Designing an antibody against DNA gyrase subunit A

The target was DNA gyrase subunit A from Micrococcaceae, possibly a single domain of it. The site was mostly helical, mixing hydrophobic and charged side chains with a few loops.

Target sequence: MTPEEELQNQRETLMILEVIIQAIDRHEEVFQAIENTESHVEALAALKELLGVGDMRARVVLDMQVRRFTVSERRNVEEQISLLKQEIGALD

Starting antibody Fv: VH: EVQLVESGGGLVQPGGSLRLSCAASGFDFDDYQMNWVRQAPGKGLEWVSYIMYGGSITYYADSVKGRFTISRDNAKNSLYLQMNSLRAEDTAVYYCARLDLLIGRYIFGIYFEYWGQGTLVTVSS VL: DIVMTQSPLSLPVTPGEPASISCRSSQSLLDDDDSNGLDWYLQKPGQSPQLLIYLASYRFSGVPDRFSGSGSGTDFTLKISRVEAEDVGVYYCMQLLEDYTFGQGTRLEIK

Predicted structure:
Amino acid sequence: MTPEEELQNQRETLMILEVIIQAIDRHEEVFQAIENTESHVEALAALKELLGVGDMRARVVLDMQVRRFTVSERRNVEEQISLLKQEIGALD
Amino acid sequence: EVQLVESGGGLVQPGGSLRLSCAASGFDFDDYQMNWVRQAPGKGLEWVSYIMYGGSITYYADSVKGRFTISRDNAKNSLYLQMNSLRAEDTAVYYCARLDLLIGRYIFGIYFEYWGQGTLVTVSS
Amino acid sequence: DIVMTQSPLSLPVTPGEPASISCRSSQSLLDDDDSNGLDWYLQKPGQSPQLLIYLASYRFSGVPDRFSGSGSGTDFTLKISRVEAEDVGVYYCMQLLEDYTFGQGTRLEIK
């Protein structure tokens, strides 16, 4: 893996971690957006609009295990974000 | 060890009903959404139905909508598929499958990592 | 609805030769962060499907490095650099941008 490929992967992972934080912080809105949907297509469209994200980040939110909506998971994700931002800064 | 074991398959006449079960073990079942995927003899894989971890949100392939009902009993670590108004084209091996979300240091992934061994449903006169 | 089309549908291969399997989608599987929502599965004879490749190009844990995935958008390829007897089975691509859709499958056989 080249340094450029590594940096791109890290930036994509950062985007995923950030949408997870947003989903945790807005858990009630996320559930309300999807509770009456009848397909993955409808659910993903609702989450893309709610969270301002594309298809795969919306899919991540839809497919999150329920335990990821906890305070301890939020803390773990924040720690991962901080570490990843440091690593990205070292590669720039 | 994660295990998924389907049961309830058998021979049924067109228009009949059958209820499939999937017993889960080796993981916290109520954390995960679950799916049914089927495979007609000599044919490819077809996604059938999805149920979210809480059980209240369900989705179906158009081919089964209105005839099949997915449900779960989290206290029993069990997933179910109630199949009504069965047709010959519903003949298939039915798999339960767990969708996993991986978040790694440099990558994420979404995929069906665990599948049961399947249970055969035959709809024939 | 996203349609997934695989080719070839049948692929006889001599052991030790490379193999290449194509998967095409009717719509782009790229999202706005350049991830492709496509997985590859192998179903060996008499077995349940097993994951090979996720997000078009990442090998799942334990998958031999002779397997590689490539492609983006609408055109994807699974390659096996040197086919072994244990690689016999049916290969499926699957999209995950909407309700999950599998390709028709590619049956790999030893000739």

All structures and outcomes here were computed predictions, not laboratory measurements. H: and L: mark the antibody's heavy and light chains, each numbered sequentially, and unprefixed residues belong to the target. Each round mutated the best design so far, called the working design.

The first round changed L:Ser35, which lay against Met56, to Ile. Predicted binding deteriorated sharply, and the mutation was dropped. The variant could not be placed reliably on the target, perhaps because a larger, branched side chain crowded this spot.

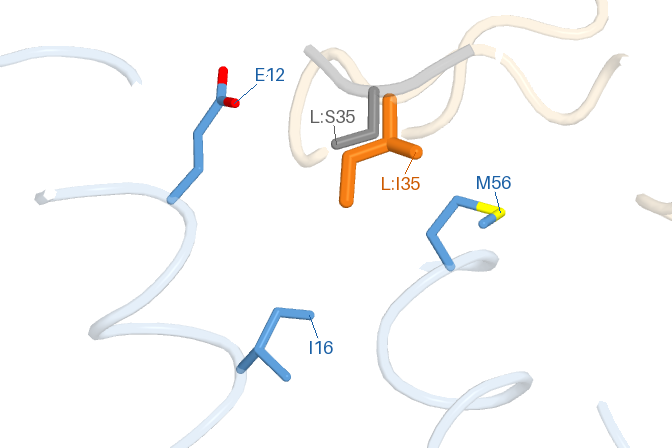
L:Ser35 to Ile, overlaid on the earlier pose near Glu12, Ile16 and Met56, with the old side chain gray, the new one orange and target residues blue. The close-ups each come from a single predicted structure, whose polar contacts are dashed; a bond that most other predictions lack is treated as absent in the text.

Round two combined H:Gly104 to Asn, H:Arg105 to Tyr, H:Phe108 to Trp and L:Tyr100 to Phe. The glycine had grazed Thr13, the arginine paired with Glu87, the phenylalanine covered Ile16, Met56 and Val60, and the tyrosine touched His40 and hydrogen-bonded to Arg59. The variant was predicted to gain affinity and became the working design. H:Trp108 covered the same hydrophobic patch, H:Asn104 made no lasting contact, H:Tyr105 brushed Thr13 and Gln80, and L:Phe100 rested on His40 and Arg59. H:Ile103 also reached Ile16 and Leu17. Fuller hydrophobic packing may have outweighed the lost polar bonds.

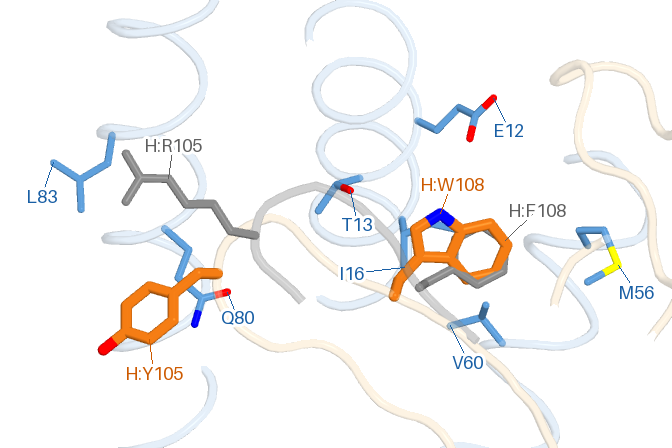
H:Phe108 to Trp and H:Arg105 to Tyr, with Ile16, Met56, Val60 and Gln80.

Next came H:Leu99 to Phe, H:Tyr106 to Gln and H:Trp108 to Ile. The leucine had touched Asp63, the tyrosine bonded to Thr13 and Glu87, and the tryptophan covered the Met56 patch. Modelled binding worsened greatly, and the set was discarded. No dependable pose emerged, so lost aromatic surface and crowding at H:99 were only possible explanations.

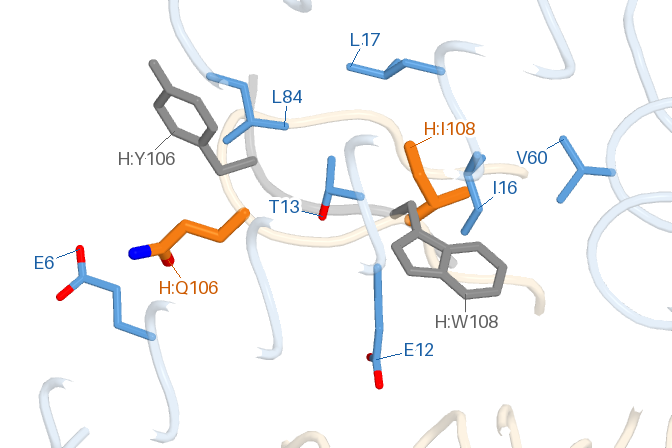
H:Trp108 to Ile and H:Tyr106 to Gln, with Thr13, Ile16 and Val60.

Round four changed L:Asp33, which touched Met15 and formed a salt bridge with Arg57, to Asn. Predicted binding strength fell far below the working design's, so Asp stayed. Asn still touched both residues and bonded to the Glu12 backbone, but the salt bridge vanished, as did distant heavy-chain contacts with Glu35, Thr37 and His40. A wider shift may have mattered more than charge alone.

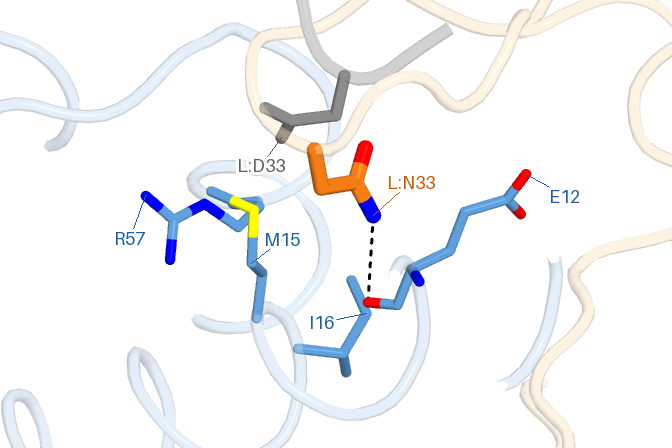
L:Asp33 to Asn, with Glu12, Met15 and Arg57.

Round five brought H:Leu101 to Val, L:Tyr58 to Arg and L:Glu98 to Leu. The leucine had packed against Val60 and Met64, with backbone bonds to Gln65 and Arg68. The tyrosine had skimmed Asn9 and Glu12, and the glutamate contacted Val41 and Arg59. Binding probably improved, by the prediction, and all three were kept. H:Val101 settled against Asp63 and Met64, L:Leu98 preserved the glutamate's contacts, and L:Arg58 bonded to Asn9 and formed a salt bridge with Glu12. That charge pairing plausibly helped, although no mutation was tested alone.

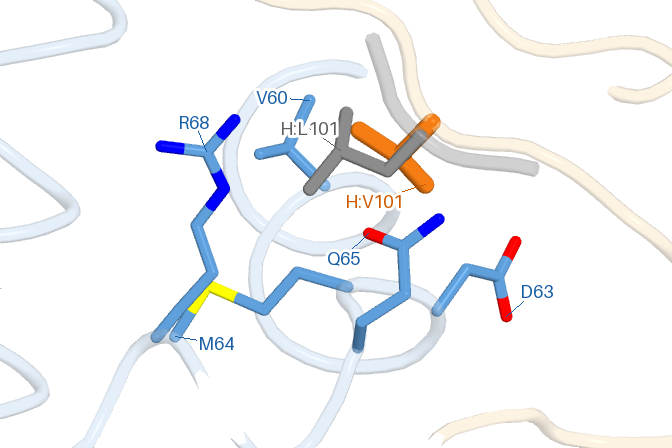
H:Leu101 to Val, with Val60, Asp63 and Met64.

Round six replaced L:Leu96 with Pro. The leucine had leaned on Met56 while its backbone bonded to Arg59. The variant was expected to lose much affinity and was set aside. Proline kept the backbone bond but left Met56, suggesting that the leucine's hydrophobic reach mattered.

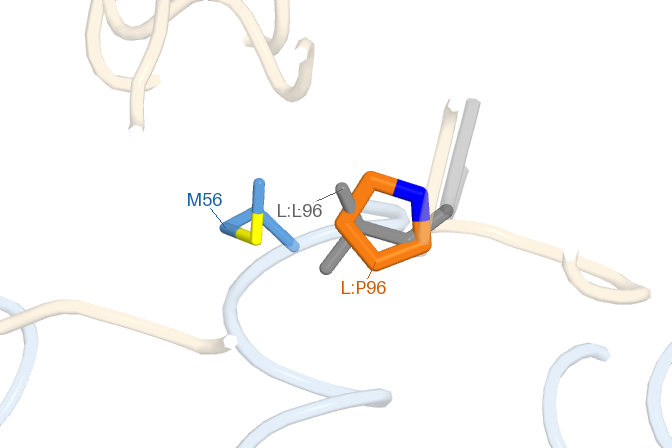
L:Leu96 to Pro, with Met56.

Round seven tried H:Val101 to Leu, L:Leu30 to Val and L:Asp32 to Ser. The valine had sat against Asp63 and Met64, the leucine had no stable contact, and the aspartate only grazed Gly54. Computed binding worsened substantially, and none was retained. The light-chain positions stayed peripheral, while H:Leu101 merely brushed Val60 and Asp63, and backbone bonds to Leu62, Met64 and Val66 disappeared. The longer side chain may have fitted this version of the interface poorly.

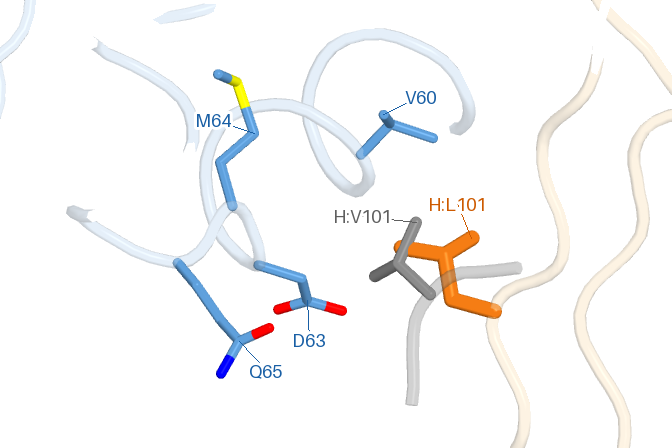
H:Val101 to Leu, with Val60, Asp63 and Met64.

In round eight, L:Asp99, which touched His40 and bonded to Arg59 through its backbone, became Ser. Predicted binding strength seemed level with the working design's, and the mutation was not adopted. Serine kept both interactions, so the charge appeared dispensable.

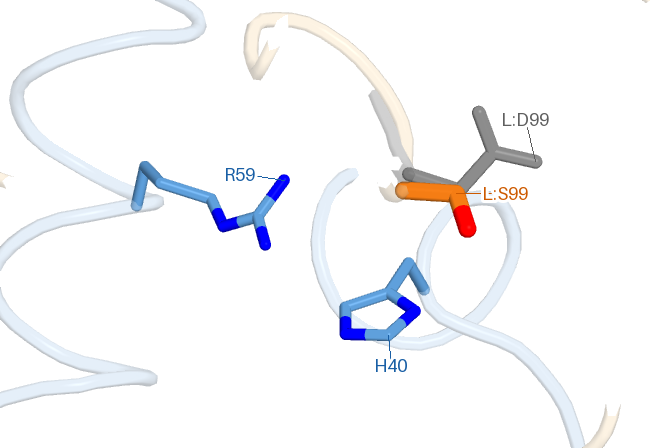
L:Asp99 to Ser, with His40 and Arg59.

Round nine shortened H:Ile103, which contacted Ile16, Leu17, Ile20 and Arg68, to Val. Binding probably persisted about unchanged in the model, and Ile stayed. Valine lost the packing against Arg68 but kept its backbone bond there and all those hydrophobic partners, which likely sufficed.

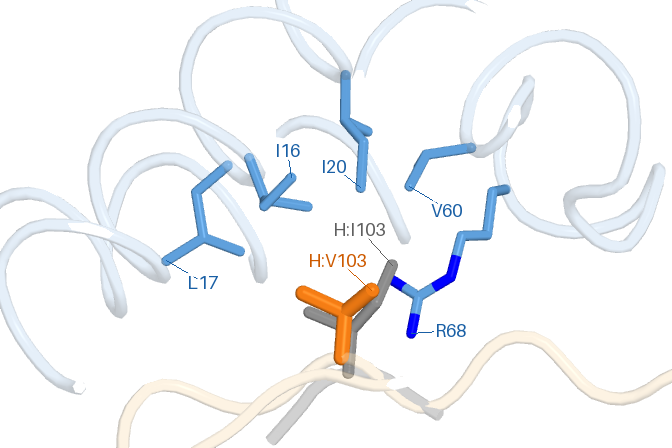
H:Ile103 to Val, with Ile16, Leu17, Ile20 and Arg68.

Round ten joined H:Asp31 to Ile, H:Tyr59 to Ser, H:Tyr106 to His and H:Ile107 to Tyr. The aspartate had engaged Val66 and Arg67, H:Tyr59 spanned Thr37 through His40 and Ala43, H:Tyr106 touched Gln10, and both H:106 and H:107 made backbone bonds to Thr13. The variant was predicted to lose considerable affinity and was dropped. H:Ile31 touched only Gln65 and H:Ser59 only His40. H:His106 kept the Thr13 bond, while H:Tyr107 made just glancing contacts. Losing the broad ring at H:59 and the Val66 backbone bond may both have contributed.

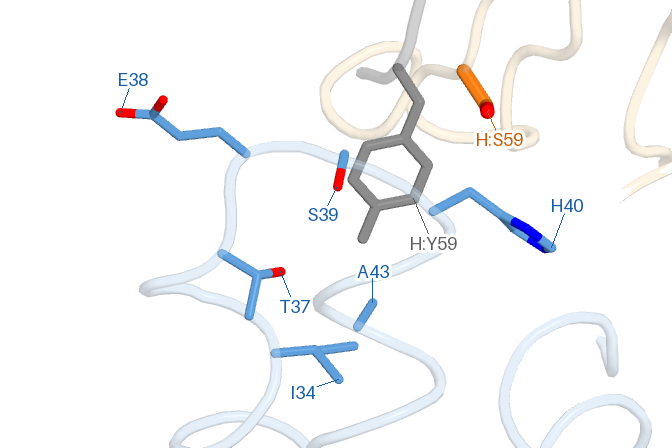
H:Tyr59 to Ser, with Thr37, Glu38, Ser39, His40 and Ala43.

Round eleven made H:Tyr105 to Lys, H:Trp108 to Phe, L:Asp31 to Glu and L:Leu98 to Ala. The tyrosine had rested on Leu83, Leu84 and Glu87, the tryptophan on Glu12 and the Met56 patch, the aspartate on Asp55 and Met56, and the leucine on Val41. Predicted binding worsened markedly, and the working design stood. H:Lys105 found no steady partner, H:Phe108 reached only Ile16 and Met56, L:Ala98 left Val41, and L:Glu31 put its negative charge near Asp55. Thinner packing and repulsion were both plausible causes.

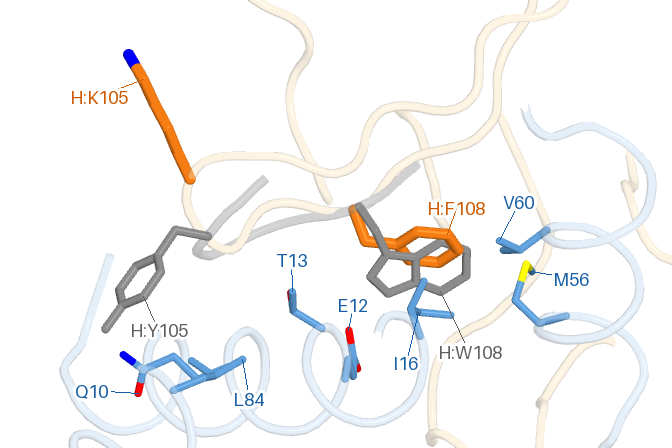
H:Trp108 to Phe and H:Tyr105 to Lys, with Glu12, Ile16, Met56, Val60 and Leu84.

Round twelve returned L:Phe100, lying against His40 and Arg59, to Tyr. Computed binding strength seemed about the same, so Phe remained. Tyrosine packed similarly and regained a hydrogen bond to Arg59, suggesting that the hydroxyl mattered little overall.

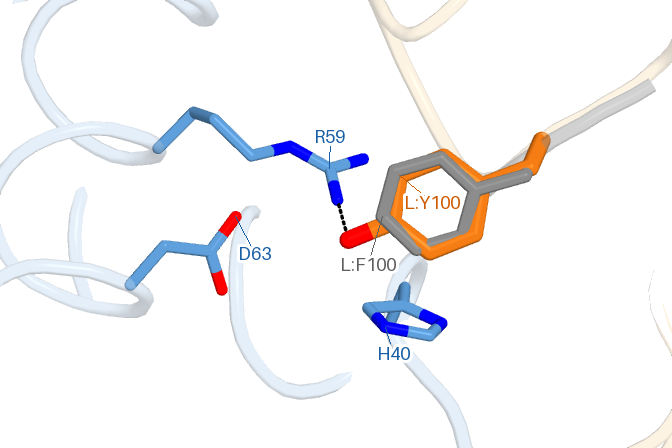
L:Phe100 to Tyr, with His40, Arg59 and Asp63.

Round thirteen changed H:Gln33, which bonded to the backbone of Leu62, Asp63 and Met64, to Asn. Modelled binding probably improved, and this became the working design. Asn kept the Leu62 bond and engaged the Asp63 side chain, while H:Tyr32 gained a bond to Gln65 and H:Val101 reached Val60. The shorter amide may have let its neighbours sit closer.

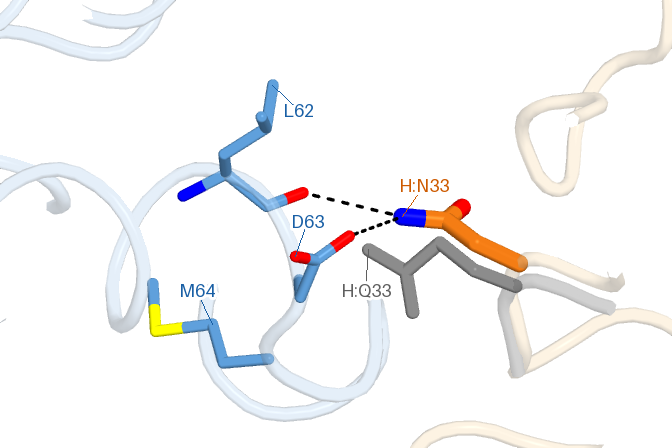
H:Gln33 to Asn, with Leu62, Asp63 and Met64.

Round fourteen combined H:Asp31 to Tyr, H:Tyr32 to Val, H:Tyr105 to Glu and L:Asp33 to Tyr. The aspartates had formed salt bridges with Arg67 and Arg57 respectively, and the tyrosines had bonded to Gln65 and Glu87. The variant was expected to keep roughly the same affinity and was not carried forward. H:Tyr31 preserved the Val66 backbone bond, H:Val32 still touched Gln65, and H:Glu105 made only slight contacts. L:Tyr33 packed against Met15 and hydrogen-bonded to Arg57. Neither salt bridge seemed essential, perhaps because the rings compensated.

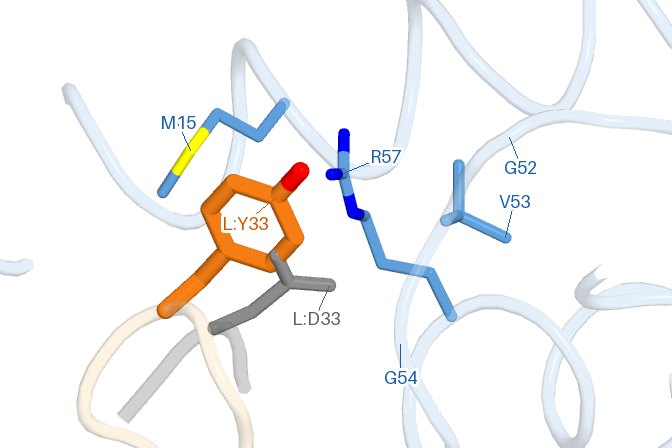
L:Asp33 to Tyr, with Met15, Gly54 and Arg57.

Round fifteen tested H:Val101 to Thr, L:Asp33 to Pro, L:Leu97 to Phe and L:Leu98 to Val. The valine had contacted Val60, Asp63 and Met64, the aspartate Gly54 and Arg57, L:Leu97 Asp55 and Met56, and the L:Leu98 backbone Arg59. Predicted binding worsened steeply, and the set was discarded. H:Thr101 only grazed Asp63, L:Pro33 packed against Arg57 without bonding to it, and L:Phe97 lost Met56, although L:Val98 added a backbone bond to His40. Weaker hydrophobic contact and the loss of H:Asp31's hold on Val66 may have been responsible.

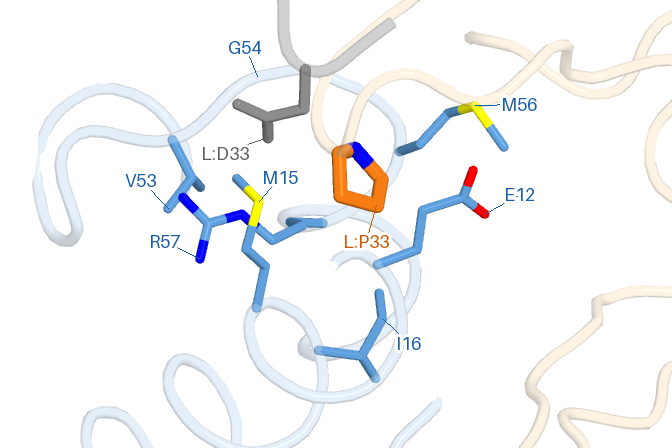
L:Asp33 to Pro, with Glu12, Met15, Ile16, Gly54 and Arg57.

The best design was the one from round thirteen, which carried the mutations of rounds two and five as well. It had a confidently modelled interface and was predicted to bind far better than the start.

Final design: VH: EVQLVESGGGLVQPGGSLRLSCAASGFDFDDYNMNWVRQAPGKGLEWVSYIMYGGSITYYADSVKGRFTISRDNAKNSLYLQMNSLRAEDTAVYYCARLDVLINYYIWGIYFEYWGQGTLVTVSS VL: DIVMTQSPLSLPVTPGEPASISCRSSQSLLDDDDSNGLDWYLQKPGQSPQLLIYLASRRFSGVPDRFSGSGSGTDFTLKISRVEAEDVGVYYCMQLLLDFTFGQGTRLEIK

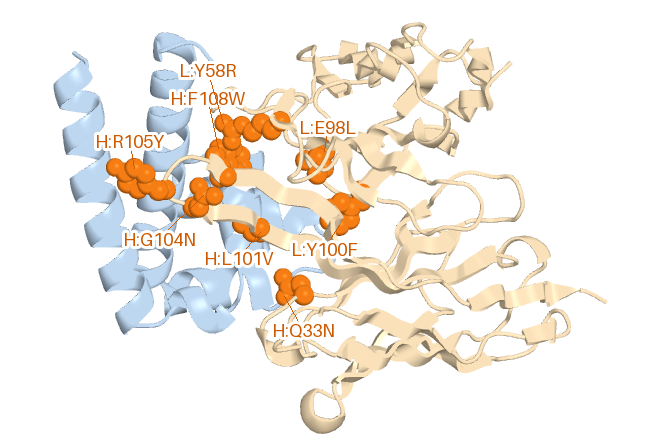
The final complex, with the target pale blue, the antibody pale orange and side chains that differ from the start as orange spheres.

The predictions favored hydrophobic cover over Ile16, Ile20, Met56 and Val60, with Trp at H:108, Leu at L:96 and L:97, Ile or Val at H:103, and compact Val at H:101. They favored a short amide at H:33 facing Leu62 and Asp63, Tyr at H:59 across the Thr37 loop, Phe or Tyr at L:100 against His40 and Arg59, and Arg at L:58 beside Glu12. Preferences at H:59, H:101, H:108, L:58 and L:97 rested on combined mutations and were less certain. Arg57 accepted Asp at L:33, or Tyr alongside other changes, and the backbone bond from H:31 to Val66 appeared worth preserving. The clearest things to avoid were Ile at L:35, Asn at L:33 and Pro at L:96, each of which alone sharply lowered predicted binding.